# A nanobody against the helical face of a Vibrio Hpt domain

A helical surface rich in glutamine and threonine poses an awkward chemical problem. Its polar groups give up water when covered and need new hydrogen-bond partners, while the scattered leucine, valine and proline side chains call for nonpolar contact. Such was the site on this target, an Hpt domain-containing protein from Vibrio. None of these binders was made or assayed, so all structures and outcomes are computed predictions.

Target sequence: MIDIAQLEEMFEGDKELIQALFMAYLDDNSQAESKVQENVTNKNFEQLFFISHTLYGTLFNLCEFDITPNLKQLEEAARDGELSSTEDLTKVLTELPKIEQQMQAYIS

Starting nanobody: QVQLVESGGALVQPGGSLRLSCAASGFTVSTYNMRWYRQAPGKEREWVAGMLSVFGITSYEDSVKGRFTISRDDARNTVYLQMNSLKPEDTAVYYCNVGLLGNYWGQGTQVTVSS

Numbering runs sequentially along each chain, without an antibody scheme. In the starting model, the binder's CDR1 faced target E33, Q37 and P97, and its CDR2 met Q37 and the stretch from T86 to L93. Framework residues W47 and E44 lay against target T94/K98 and A105, respectively. Each mutant was built from and compared with the reference, the best design up to that point.

## 1. G99T/N103I

In the binder's CDR3, G99 grazed target E33 and N103 grazed target Q104. The mutant was far inferior by the score, and no reliable complex was predicted. Threonine may have restricted a loop that needed glycine, although its effect could not be separated from that of isoleucine.

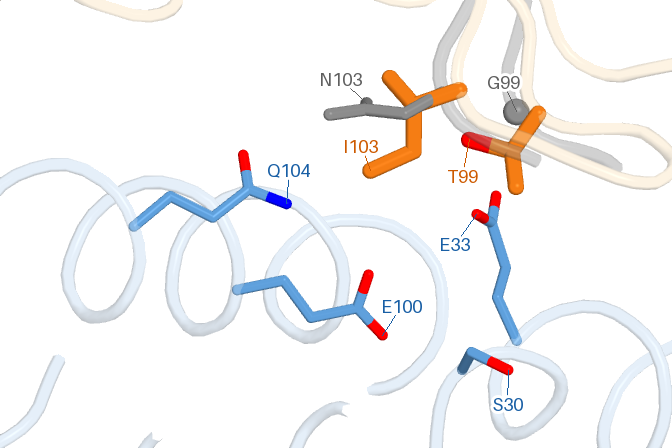
G99T/N103I laid onto the reference pose, with old side chains in gray, new ones in orange and target S30, E33, E100 and Q104 in blue. Here and below, any dashes link polar atoms that lie close in one sampled model; the text goes by what most predictions agree on, which may be fewer bonds.

## 2. L52Y/S53F/V54E

In CDR2, binder L52 rested on target T90 and L93, S53 hydrogen-bonded to target Q37, and V54 brushed target Q37, V40, T41 and L93. By the score, this combination was far inferior. Its placement became uncertain, plausibly because it removed a hydrogen-bonding hydroxyl while adding two rings and a charge to a close-fitting loop.

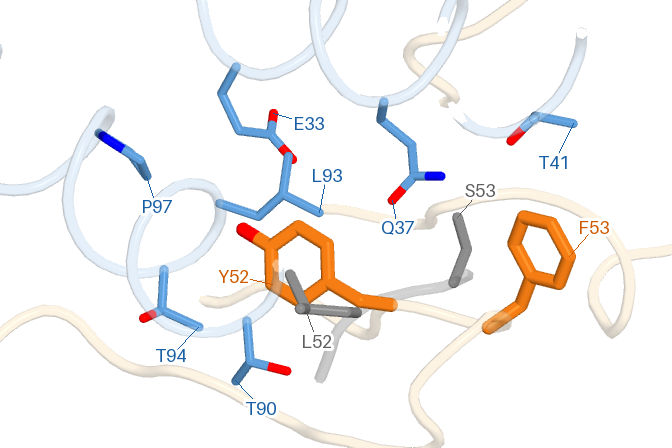
L52Y and S53F near target Q37, T90 and L93.

## 3. R35K/S59V/L100F

Binder R35, in CDR1, formed a salt bridge with target E33 and lay against P97. Binder S59 skimmed target T94, and binder L100 had no consistent partner. The result was far inferior, without a dependable binding mode. Lysine keeps the charge but lacks arginine's reach and flat guanidinium group, one possible cause among three substitutions.

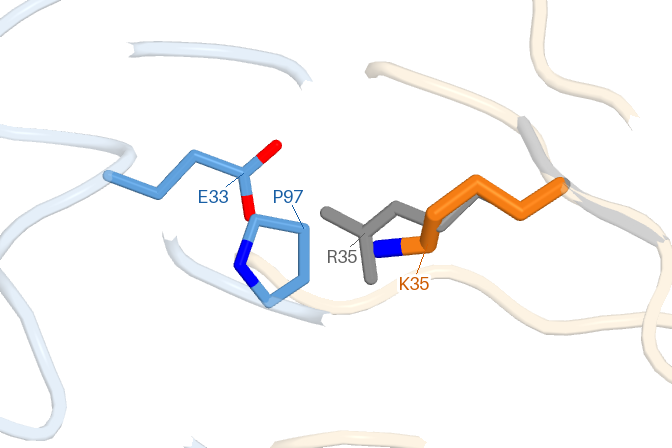
R35K laid onto the reference pose beside target E33 and P97.

## 4. L52I/L101G

Binder L52 contacted target T90 and L93, while L101 in CDR3 made no lasting contact. This mutant was far superior by the score and became the reference. The binder's I52 lay against target L93, and its G101 lightly touched target S30, Q31 and S34. These modest changes hardly explained the gain. Branched isoleucine may have stiffened CDR2, or shedding a leucine may have let CDR3 settle.

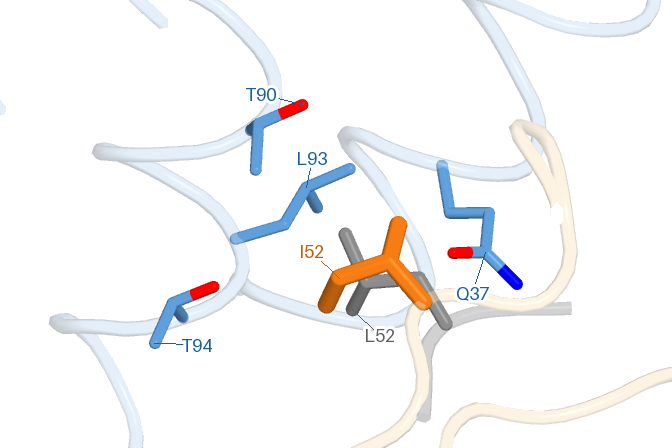
L52I with target Q37, T90, L93 and T94.

## 5. I52Q/I57H

Binder I52 sat against target L93, and I57, also in CDR2, just reached target T86 and T90. The pair proved far inferior. No convincing complex emerged, perhaps because polar glutamine was a poor partner for the target's leucine, though histidine could also have contributed.

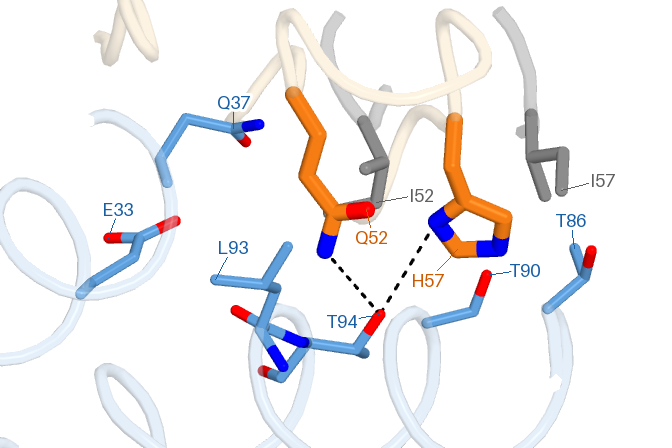
I52Q/I57H near target T86, T90 and L93.

## 6. G102D

In CDR3, binder G102 made glancing contact with target S30. This single substitution was far inferior by the score. Aspartate found no consistent partner, and so small a contact loss did not account for the result. The loop may have needed glycine's backbone freedom, or tolerated the charge poorly.

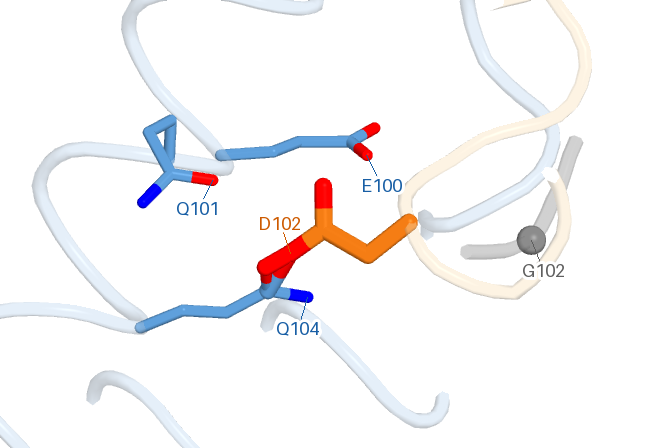
G102D with the old binder laid onto the new pose, near target E100, Q101 and Q104.

## 7. I57T

Binder I57 only skimmed target T86 and T90. The threonine mutant was superior by the score and was carried forward. Binder T57 both nestled against target T90 and hydrogen-bonded to it. Threonine keeps isoleucine's branching in a smaller side chain with a hydroxyl, which probably suited the partly polar neighbor.

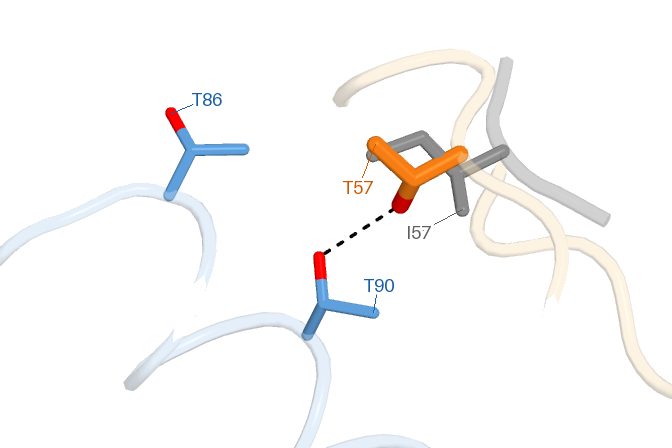
I57T beside target T86 and T90.

## 8. T31D/M34V/V54I

In CDR1, binder T31 grazed target Q37 and M34 had no regular target contact, while V54 in CDR2 leaned on Q37. The score rated this mutant superior, making it the reference. Binder D31 and V34 behaved much like their predecessors, but I54 extended its contact to target V40. The extra carbon offered a plausible nonpolar gain, although no mutant isolated it.

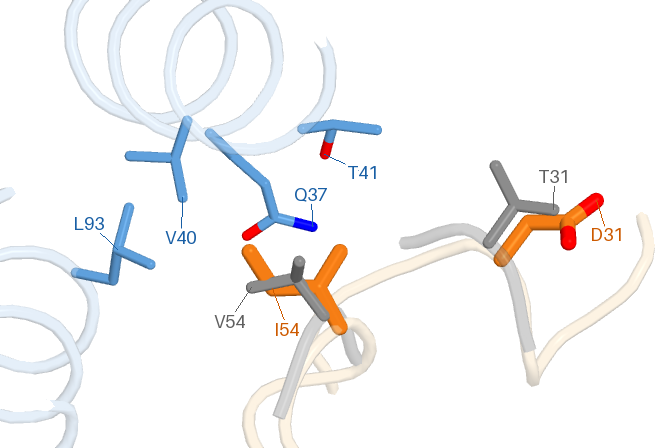
V54I and T31D with target Q37, V40, T41 and L93.

## 9. R35K/I54R/G101S

Binder R35 paired with target E33 and touched P97, I54 covered target Q37 and V40, and G101 brushed target Q31. Together the substitutions were far inferior and left the complex poorly defined. A long, charged arginine probably fitted badly by the target's valine, and lysine may again have been an inadequate salt-bridge partner.

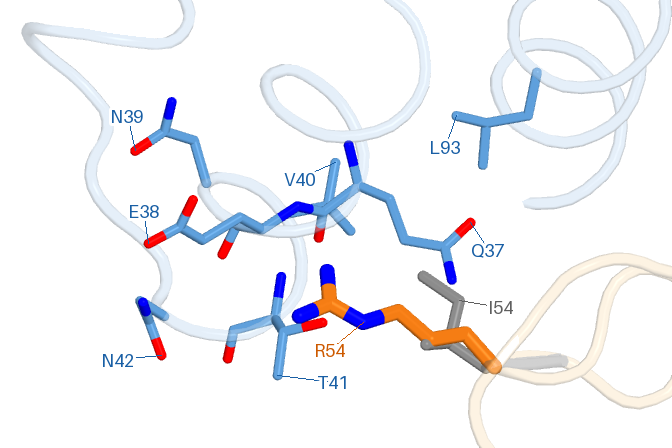
I54R laid onto the reference pose near target Q37, V40 and T41.

## 10. G101E

Binder G101 had only marginal contact with target Q31. The mutant was level with the reference by the score and was not retained. Glutamate touched that glutamine just as lightly, suggesting a peripheral position with room for a flexible polar side chain. Glycine itself was apparently not essential there.

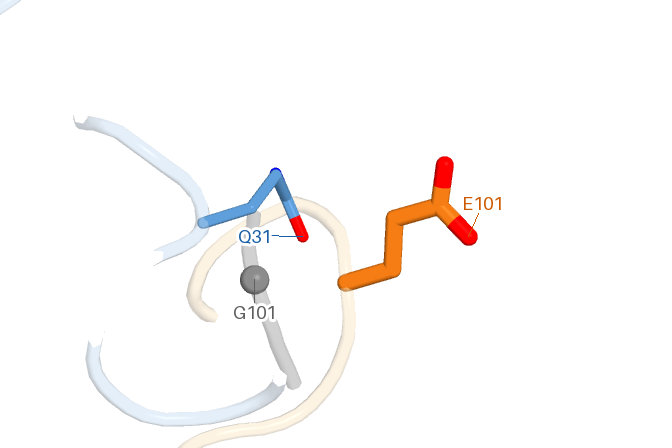
G101E beside target Q31.

## 11. I52H

In the reference, binder I52 rested on both target T90 and L93. Histidine was far inferior by the score, with no trustworthy placement predicted. Because this substitution stood alone, it implicated position 52 directly. A flat, polar ring was probably a poor match for a surface that accommodated leucine and isoleucine.

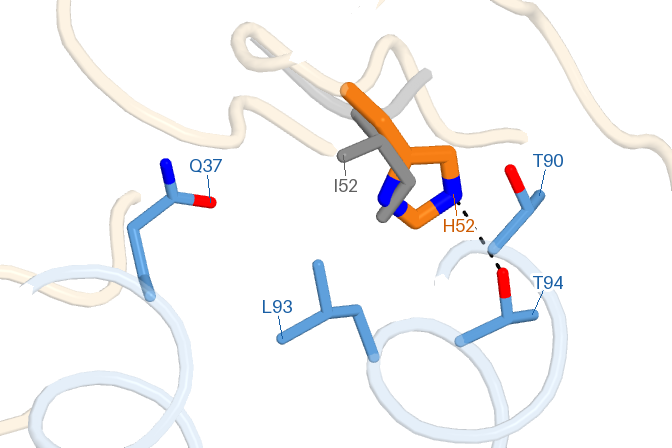
I52H among target Q37, T90, L93 and T94.

## 12. R35N/I52L/G101H

Binder R35 engaged target E33 and P97, I52 met target T90 and L93, and G101 skimmed target Q31. This mutant came out inferior. Binder L52 preserved both contacts, but N35 and H101 had no stable partners. Elsewhere, binder Y37 met target Q101, and binder L100 touched target S34 and formed a backbone hydrogen bond to E33. These additions may have fallen short of replacing the salt bridge.

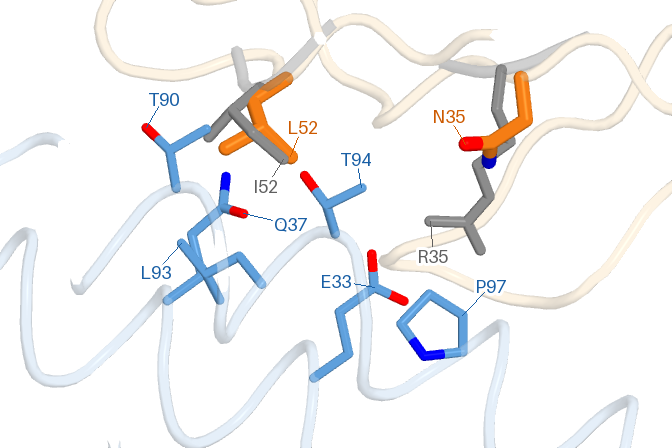
I52L and R35N with target E33, T90, L93 and P97.

## 13. S59Y

Binder S59, in CDR2, lightly contacted target T90 and T94. By the score, tyrosine was far inferior. It lay against T94, and the backbone of binder D31 gained a hydrogen bond to target Q37. However, binder W47 lost target T94, and at target T90 both the I52 contact and the T57 hydrogen bond from the binder disappeared. The ring seemed to win its contact by displacing its neighbors.

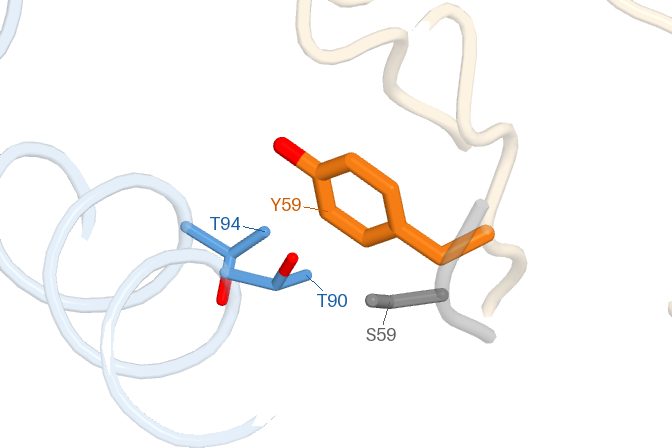
S59Y next to target T90 and T94.

## 14. N33S/I52R

Binder N33, in CDR1, hydrogen-bonded to target E33 and Q37, while I52 lay on target T90 and L93. The score placed this pair far below the reference, and no credible complex formed in the model. Serine may have been too short to bridge both partners, and arginine brought charge to a largely nonpolar contact.

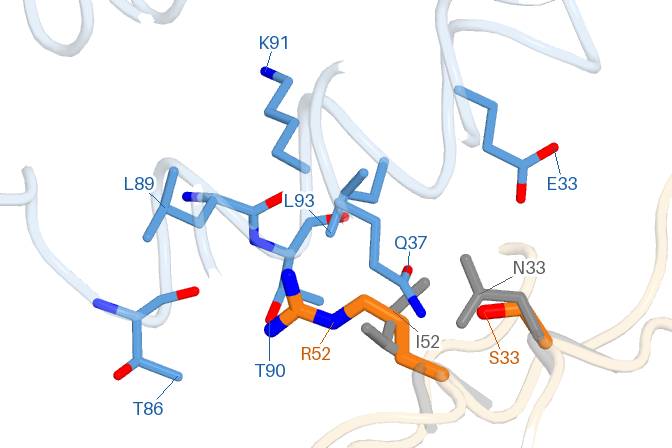
I52R/N33S laid onto the reference pose near target E33, Q37, T90 and L93.

## 15. N33Y/T57L

Both binder residues made hydrogen bonds, N33 to target E33 and Q37, and T57 to target T90. Replacing them gave a far inferior mutant whose orientation was uncertain. Leucine has no hydroxyl and tyrosine holds its own much farther out than asparagine's amide, so both polar connections were probably disrupted.

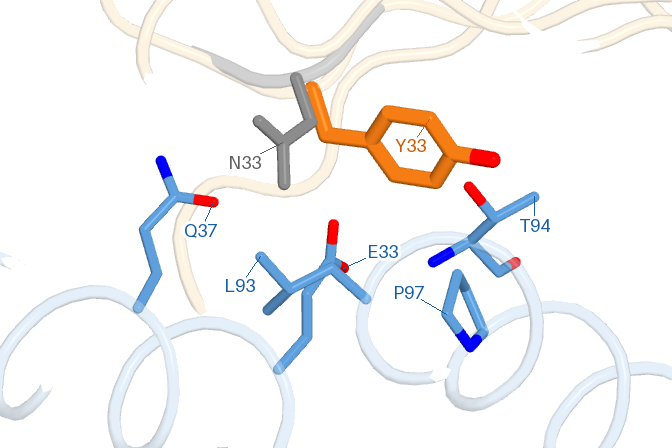
N33Y laid onto the reference pose near target E33, Q37 and L93.

## 16. F55W/N103I

In CDR2, binder F55 rested against target T86 and L89, while N103 in CDR3 grazed target Q101 and Q104. The mutant was inferior by the score. Tryptophan spread onto target T90 and L93 as well, but binder T57 lost its hydrogen bond to T90, and I103 made no lasting contact. The larger ring may have crowded that bond, though N103I could share responsibility.

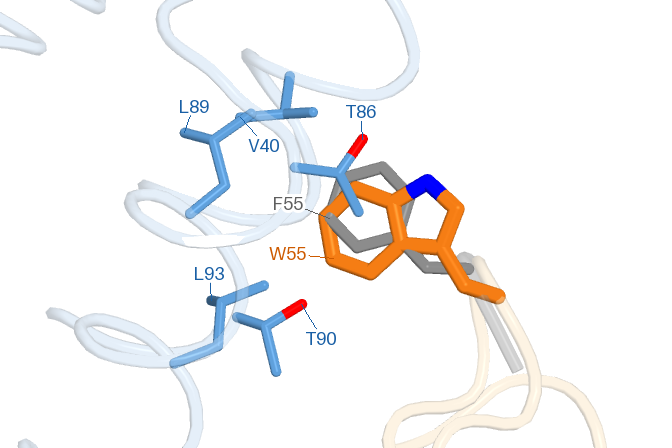
F55W with target T86, L89, T90 and L93.

## 17. I52K/I54T/G101E

Binder I52 contacted target T90 and L93, I54 contacted target Q37 and V40, and G101 brushed target Q31. This combination was far inferior, with no reliable docking. Since G101E alone had been neutral, the likelier cause was the loss of nonpolar character at one or both CDR2 positions.

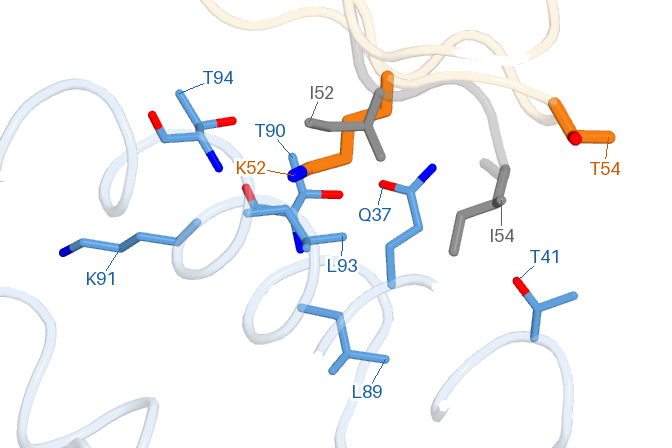
I52K and I54T laid onto the reference pose near target Q37, T41, T90 and L93.

## 18. I52H/I54Y/G99Y

Binder I52 lay on target T90 and L93, I54 on target Q37 and V40, and G99 just reached target E33. The score judged the mutant far inferior, and its position on the target was unresolved. I52H had done similar damage alone, so little could be inferred about either tyrosine.

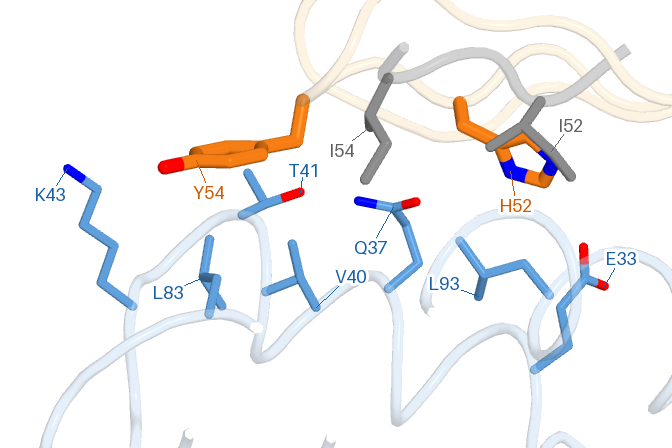
I54Y and I52H near target E33, Q37, V40 and L93.

## The resulting design

Mutant 8 was the best overall, far superior to the start by the score, with a confidently predicted interface. It carried T31D/M34V/L52I/V54I/I57T/L101G.

Final nanobody: QVQLVESGGALVQPGGSLRLSCAASGFTVSDYNVRWYRQAPGKEREWVAGMISIFGTTSYEDSVKGRFTISRDDARNTVYLQMNSLKPEDTAVYYCNVGLGGNYWGQGTQVTVSS

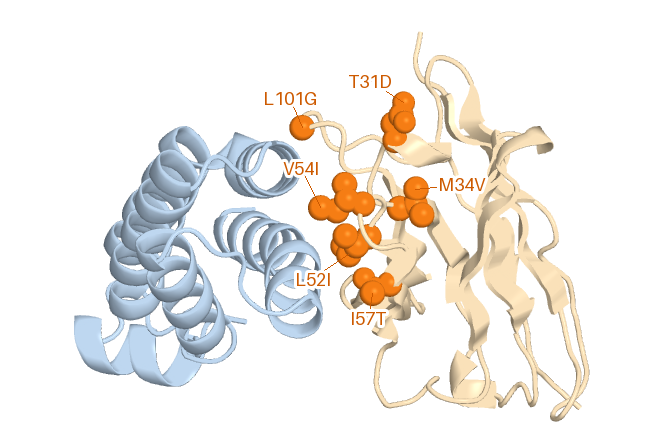
The final complex, with the target in pale blue, the binder in pale orange and side chains differing from the start as orange spheres.

## What this target wants

The predictions favored a polar anchor beside a snug nonpolar patch. The anchor comprised binder R35, salt-bridged to target E33 and lying on P97, binder N33, hydrogen-bonded to target E33 and Q37, and binder S53, also bonded to Q37. Every mutant altering these residues was inferior, though each carried other substitutions.

For the patch, the models preferred medium aliphatic side chains, with binder I52 on target T90 and L93 and binder I54 on target Q37 and V40. Aromatic residues flanked them, binder F55 on target T86 and L89 and binder W47 on target T94 and K98. Binder position 57 was best served by a small hydroxyl-bearing residue bonded to target T90.

The predictions argued against polar, charged or aromatic residues at binder position 52 and, less directly, at 54. They also disfavored a large ring at binder position 59 and aspartate in place of G102, whereas position 101 accepted glycine or glutamate. Added contact was a poor bargain in the models whenever it came with the loss of an existing hydrogen bond or salt bridge.